# Changes to a minibinder against an LprI domain

Target, the lysozyme inhibitor LprI N-terminal domain-containing protein from Acetobacteraceae: MKPVWVLFLAIYLLASPAGAQTIRTDYPACDLMAQHELVGTVGAEITDPQQAHIAERANILQADIGTARKARRISQRLADRLWRKVEDVRKNANTLKRNQAFLGAAERASYDRQLDSIAGTLCR

Starting binder, 85 residues: SRLARIAERKIKRLERKLREGELSEMSAMDAINHVRVVLSASRSPHASLARKKYAARQARDALAEIGDITEEEEELLEEIEEAEE

A model of the two together, with the target as the first chain:
């Protein structure tokens, strides 16, 4: 039998969750200037360009709310509240377009302000 | 396009799973929202490559979290995430 001198250092990978800190990403919804300039997809379902714009903002903001919830940046309760507020804006824009056949610049601006307020709560 | 067919089919499948109680409302709607953003970014002439990549990454993570991602869907999303100008 030969004695073998082997020293092995157990190397921990300290998976430090950087980890105690949720890195705040700049969510796309938080760039309000870029969000105001979004051009939504017009097609068979949404034929009005201003309605399409609001729908596109709503999609992005609702996805970012979900990402923030999963990252624990906001509580589930706050996420549900913000998500429903965005859904209400989407539904109101859809109802208005259905009733008058289009969305005007003033209505788009009003809906944009409502979405800006919701984004402001997410993005603090 | 191939992305549009895959995304629209996935949205319908997630909607069905929500109706049938196979997913919670929160999980289903979160996944649907992320897939919608991938689809709309792909159709937008103004969406930057960075925005498309971000949307694809978040959608892949959302689908993986609920354990509902096919090989075809993962390959598509990875193609977008790794795209270059």
């Amino acid at each position: 039998m030969k004695p073998v001198w082997v020293l092995f250092l157990a190397i921990y990978l300290l998976a430090s969750p950087a980890g105690a800190q949720t890195i705040r990403t700049d969510y796309p919804a938080c760039d309000l200037m870029a969000q105001h300039e979004l051009v939504g997809t017009v097609g068979a379902e949404i034929t009005d360009p201003q309605q399409a714009h609001i729908a596109e903002r709503a999609n992005i903001l609702q996805a970012d709310i979900g990402t923030a919830r999963k990252a624990r940046r906001i509580s589930q309760r706050l996420a549900d509240r913000l998500w429903r507020k965005v859904e209400d804006v989407r539904k109101n824009a859809n109802t208005l377009k259905r009733n008058q056949a289009f969305l005007g610049a003033a209505e788009r601006a009003s809906y944009d302000r409502q979405l800006d307020s919701i984004a402001g709560t997410l993005c603090r | 396009s191939r992305l549009a067919r895959i995304a629209e089919r996935k949205i319908k499948r997630l909607e069905r799973k929500l109706r049938e109680g196979e997913l919670s409302e929160m999980s289903a709607m979160d996944a649907i929202n992320h897939v919608r953003v991938v689809l709309s970014a792909s159709r937008s002439p103004h969406a930057s490559l960075a925005r498309k990549k971000y949307a694809a990454r978040q959608a892949r993570d959302a689908l993986a979290e609920i354990g509902d991602i096919t090989e075809e869907e993962e390959e598509l999303l990875e193609e977008i995430e790794e795209a270059e100008e």

The site was a mostly helical surface of the target, running from Glu56 to Lys70 and flanked by Pro28, Trp83 and Arg90. The binder met it mainly with helix 2, aided by helix 3. Nothing here was made or assayed; all structures and binding effects were computed.

The starting design served as the first lead. Changed residues are always the binder's, and their contact partners the target's.

## Tyr54 to Arg

Tyr54, on helix 3, rested against target Pro28. Our model estimated that Arg there greatly diminished binding. No reliable pose emerged, perhaps because a flexible, charged chain covers proline less well than an aromatic ring does.

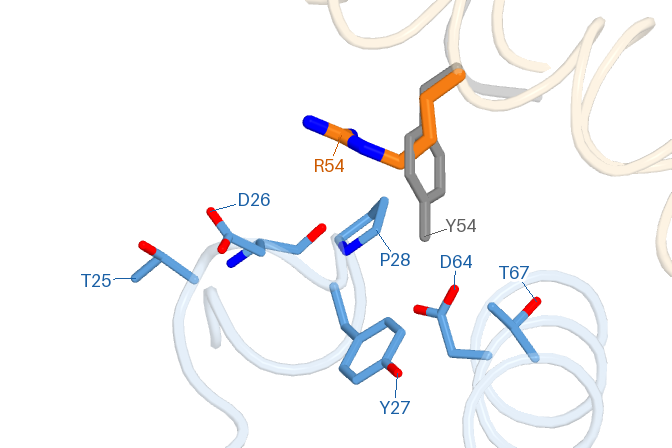
Tyr54 to Arg near target Pro28 and Asp64, with the old side chain gray, the new one orange and target residues blue. Each close-up shows one of several predicted models, with close polar atoms joined by dashes; the discussion ignores those that don't recur across predictions.

## Met26 to Phe, Arg36 to His, Val37 to Glu

On helix 2, Met26 touched target Arg69, Arg36 lay against Asn59 near the like-charged Arg90, and Val37 covered Asn59 and Ile60. The predicted bottom line was much poorer binding, without a dependable pose. Burying a charge against Ile60 was one plausible cost.

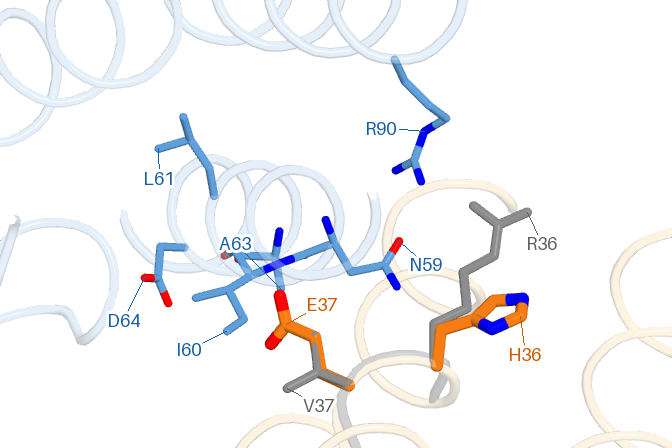
Arg36 to His and Val37 to Glu, overlaid on the lead's pose near target Asn59, Ile60 and Arg90.

## Arg36 to Leu, Arg43 to Ile, Ala62 to Leu

Arg36 touched target Asn59, while Arg43 grazed Thr41 and Ala62 grazed Lys70. With these changes introduced, predicted affinity fell steeply. Leu36 kept Asn59 and Ile43 settled against Thr41, but the binder shifted and its Asp30 lost a salt bridge to Lys70. That may have outweighed removing the repulsion with Arg90.

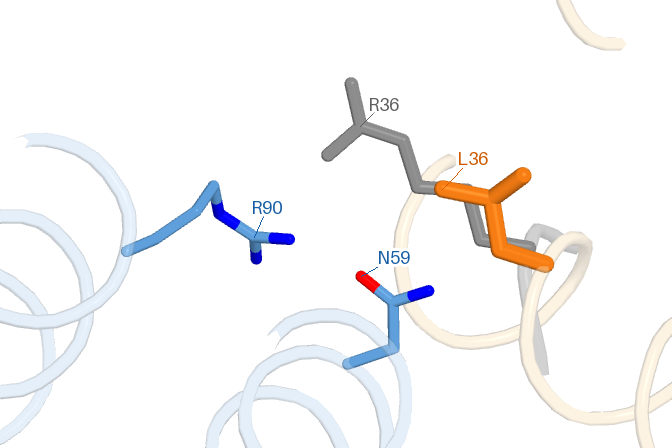
Arg36 to Leu beside target Asn59 and Arg90.

## Asn33 to Leu

Asn33, midway along helix 2, sat against target Ala63. Introduced into the current lead, Leu produced a large loss in modelled binding. It touched Asn59 and Gln62 instead of Ala63, suggesting that its shape fitted this spot poorly.

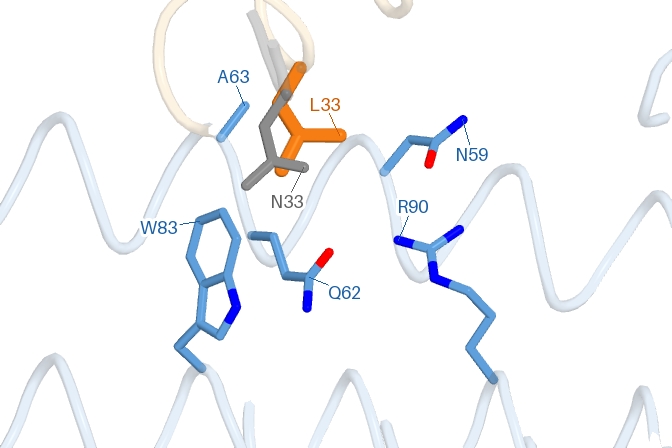
Asn33 to Leu near target Asn59, Gln62 and Ala63.

## Asn33 to Tyr, Arg36 to Gln, Arg43 to Leu

These positions met target Ala63, Asn59 and, faintly, Thr41. The expected effect on affinity was strongly detrimental. No convincing complex formed; tyrosine may have crowded the helix, though no change was isolated.

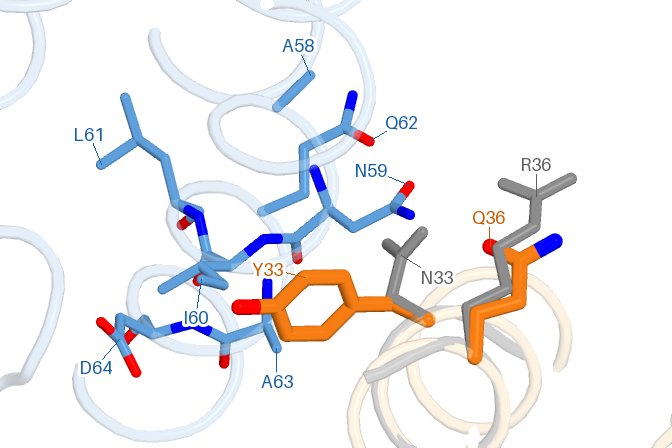
Asn33 to Tyr and Arg36 to Gln, overlaid on the lead's pose near target Asn59 and Ala63.

## Met26 to Glu, His34 to Ile, Arg36 to Gln

Met26 touched target Arg69, and Arg36 touched Asn59. His34 lay against Ala63, hydrogen bonding to its backbone and to Thr67. Our model estimated that this set sharply weakened binding. The placement was too uncertain to reveal why.

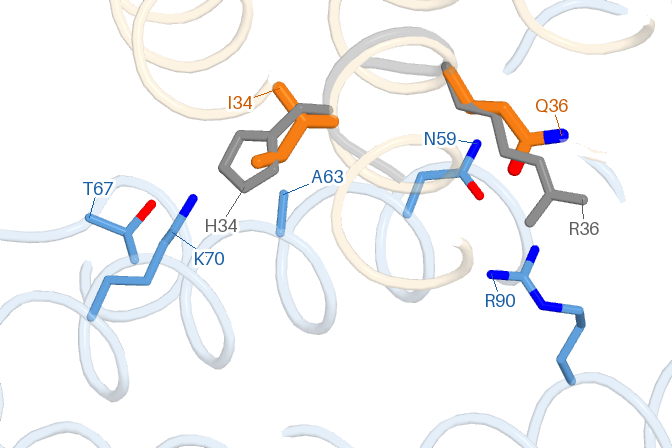
His34 to Ile and Arg36 to Gln, overlaid on the lead's pose near target Asn59, Ala63 and Thr67.

## Met26 to Trp

Met26, early in helix 2, leaned only on target Arg69. The bottom line on Trp was improved predicted binding, and this candidate became the current lead. The indole kept Arg69 and reached Gly66, Ala79 and Trp83. Its broad surface probably made up for binder Glu65 losing its salt bridge to Lys70.

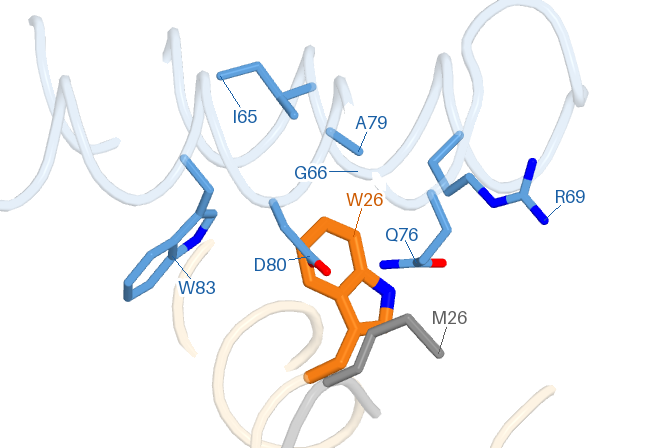
Met26 to Trp among target Gly66, Arg69, Ala79 and Trp83.

## Glu22 to Lys

Glu22, in a loop, had no lasting target contact. With Lys introduced, computed affinity held roughly steady, and the change was not kept. Lysine found no partner either, which likely made the charge reversal immaterial.

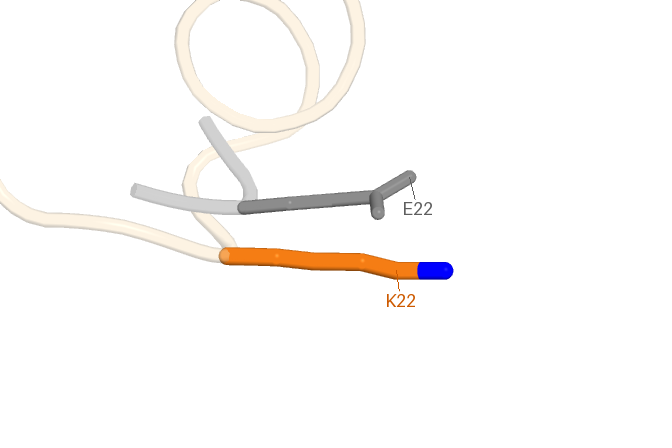
Glu22 to Lys, with no target residue close enough to draw.

## Arg36 to Lys, Ala41 to Glu, Tyr54 to Asn

Arg36 touched target Asn59, Ala41 brushed Glu56, and Tyr54 covered Pro28. Introduced into the current lead, the changes produced a large predicted loss in binding. Lys36 kept Asn59, Glu41 reached Pro28, and Asn54 hydrogen bonded to the Asp26 backbone. Binder Gln58 also bonded to Thr67, but Val37 left Asn59 and Glu65 left Lys70. New polar contacts apparently could not replace the lost packing.

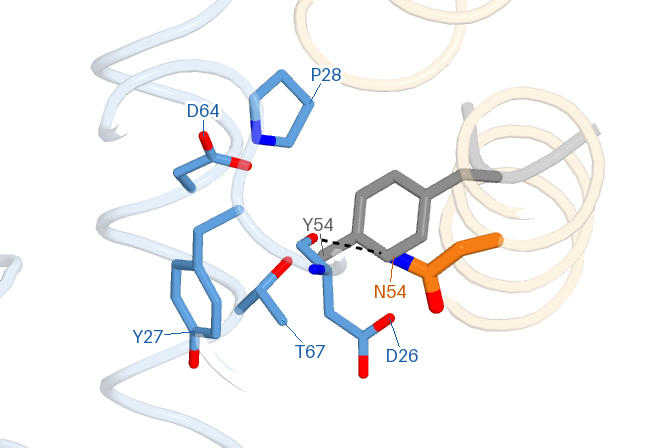
Tyr54 to Asn near target Asp26 and Pro28.

## Asp30 to Gln, Ser40 to Met, Arg51 to His

Asp30 formed a salt bridge with target Lys70, Ser40 hydrogen bonded to Glu56, and Arg51 had no regular partner. The modelled effect on affinity was detrimental. The binder shifted, with Gln30 against Trp83, Met40 across Glu56, Asn59 and Ile60, and His51 grazing Ile60. Binder Asn33 traded Ala63 for Asn59 and Trp83. Losing two polar anchors may have let the helix slide.

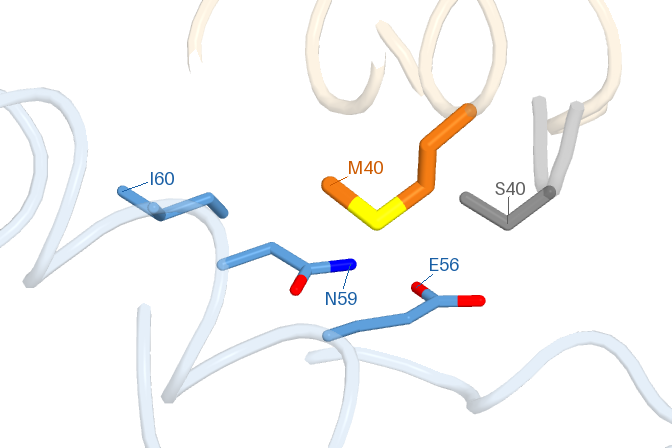
Ser40 to Met beside target Glu56, Asn59 and Ile60.

## Trp26 to Tyr

Trp26 spanned target Gly66, Arg69, Ala79 and Trp83. Our model estimated that Tyr greatly diminished binding. Only the Arg69 contact remained, although binder Glu65 regained its salt bridge. A single ring seemed too small to span the patch.

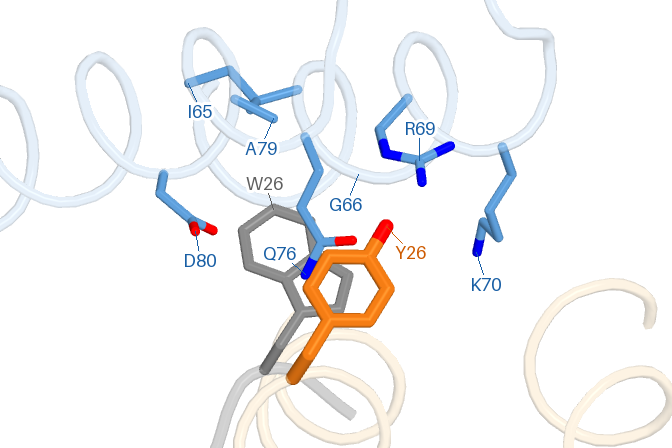
Trp26 to Tyr near target Gly66, Arg69 and Ala79.

## Asn33 to Trp

In the current lead, Asn33 touched target Gln62 and Ala63. The computed bottom line on Trp was much poorer binding. It kept both partners and added Trp83 and Arg90, while binder Asp30 reached Trp83 and Glu65 again paired with Lys70. These contacts did not explain the loss.

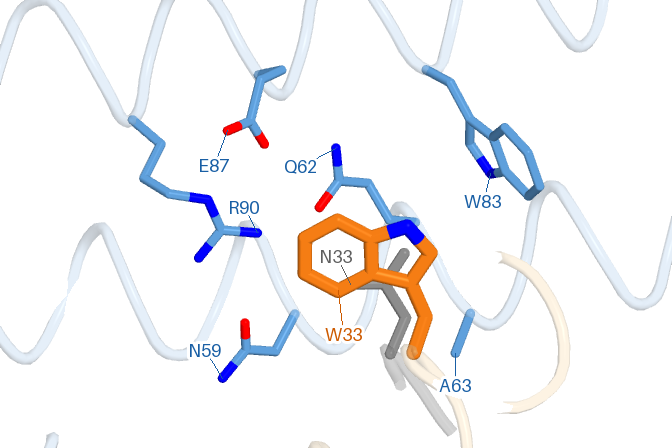
Asn33 to Trp among target Gln62, Ala63, Trp83 and Arg90.

## Asp30 to Gly, His34 to Val, Gln58 to Arg

Asp30 paired with target Lys70, His34 packed and hydrogen bonded at Ala63, and Gln58 skimmed Thr67. With these changes introduced, predicted affinity fell sharply and no reliable pose remained. Removing the salt bridge and adding a helix-loosening glycine may have contributed.

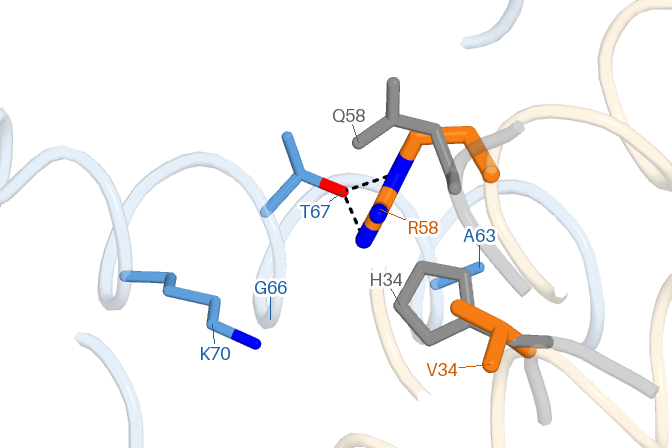
His34 to Val and Gln58 to Arg near target Ala63, Thr67 and Lys70.

## Asp30 to Lys, Arg36 to Met, Glu65 to Leu

Asp30 and Glu65 both met target Lys70, and Arg36 touched Asn59. Introduced into the current lead, this set produced a large loss in expected binding. The binder found no settled position, plausibly because Lys70 lost both acidic neighbors and faced a like charge.

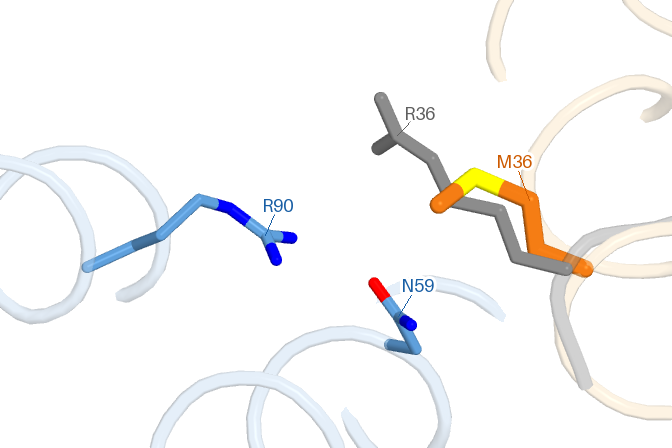
Arg36 to Met beside target Asn59 and Arg90.

## Val37 to Thr, Tyr54 to Phe, Glu65 to Trp

Val37 covered target Asn59 and Ile60, Tyr54 met Pro28, and Glu65 lay along Lys70. The predicted effect on affinity was strongly detrimental. Phe54 and Trp65 kept their partners, but Thr37 only grazed Asn59, Ile60 and Ala63, and binder Trp26 lost target Trp83. Looser packing along helix 2 was a possible cause.

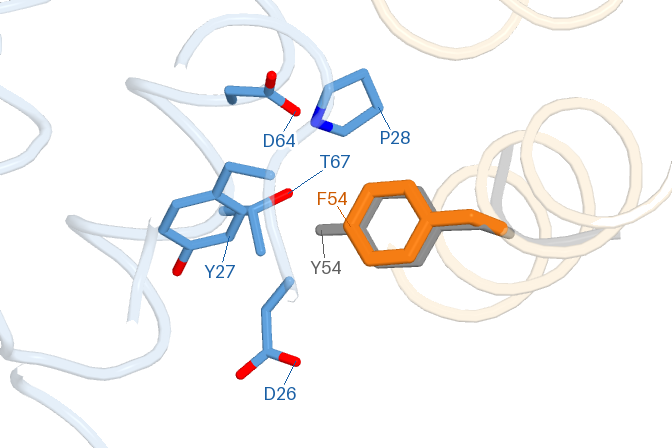
Tyr54 to Phe near target Pro28 and Asp64.

## Asn33 to Ile, Val38 to Phe, His46 to Arg

Asn33 touched target Gln62 and Ala63, Val38 had no stable partner, and loop residue His46 met Val39. Our model estimated that the changes boosted binding, and all three entered the current lead.

Ile33 contacted Asn59, Gln62, Ala63 and Trp83, Phe38 made no steady contact, and Arg46 kept Val39. Binder Asp30 added packing against Lys70, and Arg36 no longer sat near Arg90. Isoleucine's compact, beta-branched shape may have fitted where Leu and Trp had not, but it was never tried alone.

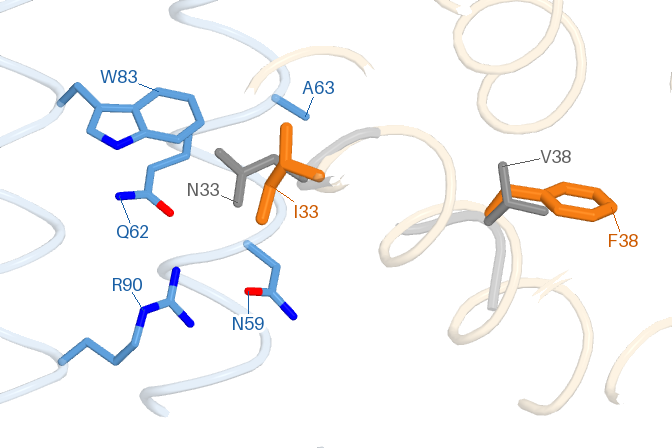
Asn33 to Ile and Val38 to Phe, with target Asn59, Gln62, Ala63 and Trp83.

## Ser27 to Gly, His34 to Ala, Leu77 to Phe

His34 lay against target Ala63, hydrogen bonding to its backbone and to Thr67. Ser27 and Leu77, the latter on helix 4, had no steady target contacts. The bottom line was improved predicted binding, and all three changes were carried forward.

Ala34 only brushed Ala63, and Gly27 and Phe77 remained without partners. However, binder Val37 now reached Ala63, Tyr54 hydrogen bonded to Asp64, and Gln58 bonded to the Ala63 backbone. The small alanine may have let these neighbors close in, though its share was not isolated.

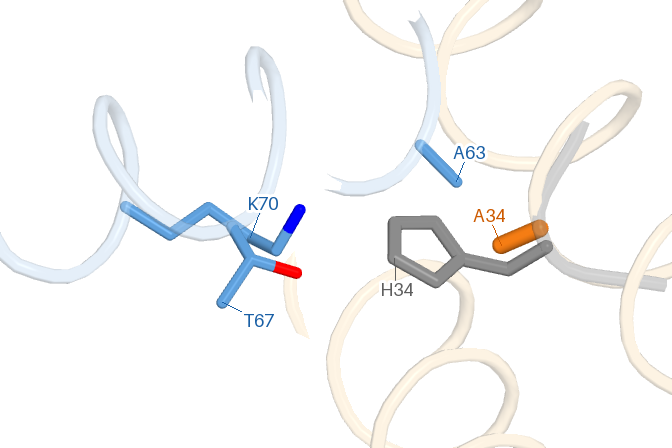
His34 to Ala near target Ala63, Thr67 and Lys70.

## Trp26 to Lys, Ile33 to Leu, Arg51 to His

Trp26 covered target Arg69, Ala79 and Trp83, Ile33 met Asn59, Gln62, Ala63 and Trp83, and Arg51 now touched Pro28. With these changes introduced, modelled affinity fell steeply, leaving no credible pose. Two packing positions were disturbed at once, and Lys26 may also have repelled Arg69.

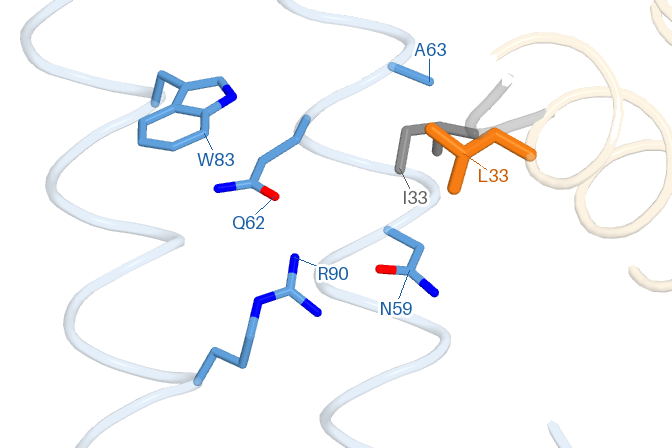
Ile33 to Leu near target Asn59, Gln62, Ala63 and Trp83.

## Trp26 to Phe, Asp30 to Asn, Arg51 to Ala

Trp26 spanned target Arg69, Ala79 and Trp83, Asp30 paired with Lys70, and Arg51 rested on Pro28. Introduced into the current lead, the changes produced a large predicted loss in binding. No dependable complex emerged. A smaller ring, a neutralized charge and a shortened side chain could each have contributed.

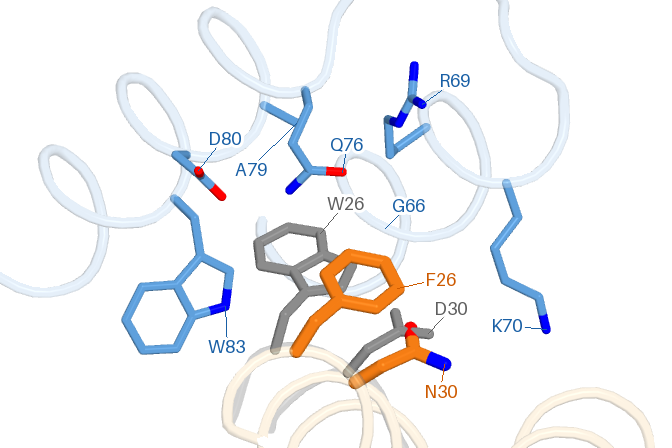
Trp26 to Phe and Asp30 to Asn near target Arg69, Lys70 and Trp83.

## The final design and what the target favored

The best design carried Trp26, Gly27, Ile33, Ala34, Phe38, Arg46 and Phe77. It was predicted to bind far better than the start, with a confidently modelled interface.

Final binder: SRLARIAERKIKRLERKLREGELSEWGAMDAIIAVRVFLSASRSPRASLARKKYAARQARDALAEIGDITEEEEELFEEIEEAEE

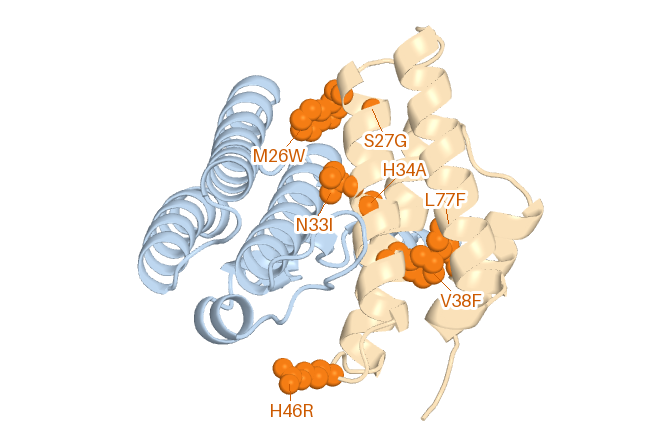
The final complex, with the target pale blue, the binder pale orange and side chains that differ from the start as orange spheres.

The predictions favored a closely fitted helix 2. The clearest preference was for Trp at binder position 26, covering target Arg69, Ala79 and Trp83, with Met29 also against Trp83. Compact nonpolar Ile33 and Val37 covered the stretch from Asn59 to Ala63, beside a small Ala34, although the support for these came from combined changes.

Polar contacts framed this core, with binder Asp30 pairing with target Lys70 and Ser40 bonding to Glu56. On helix 3, Arg51 and Tyr54 lay against Pro28, Tyr54 bonded to Asp64, and Gln58 bonded to Asp64, Thr67 and the Ala63 backbone. Glu65 rested along Lys70.

The predictions argued against Tyr at 26, Leu or Trp at 33, and Arg at 54. Every candidate that replaced Asp30, Arg36 or Val37 also fared worse, always alongside other changes. Extra contacts or bulk alone did not ensure better predicted binding.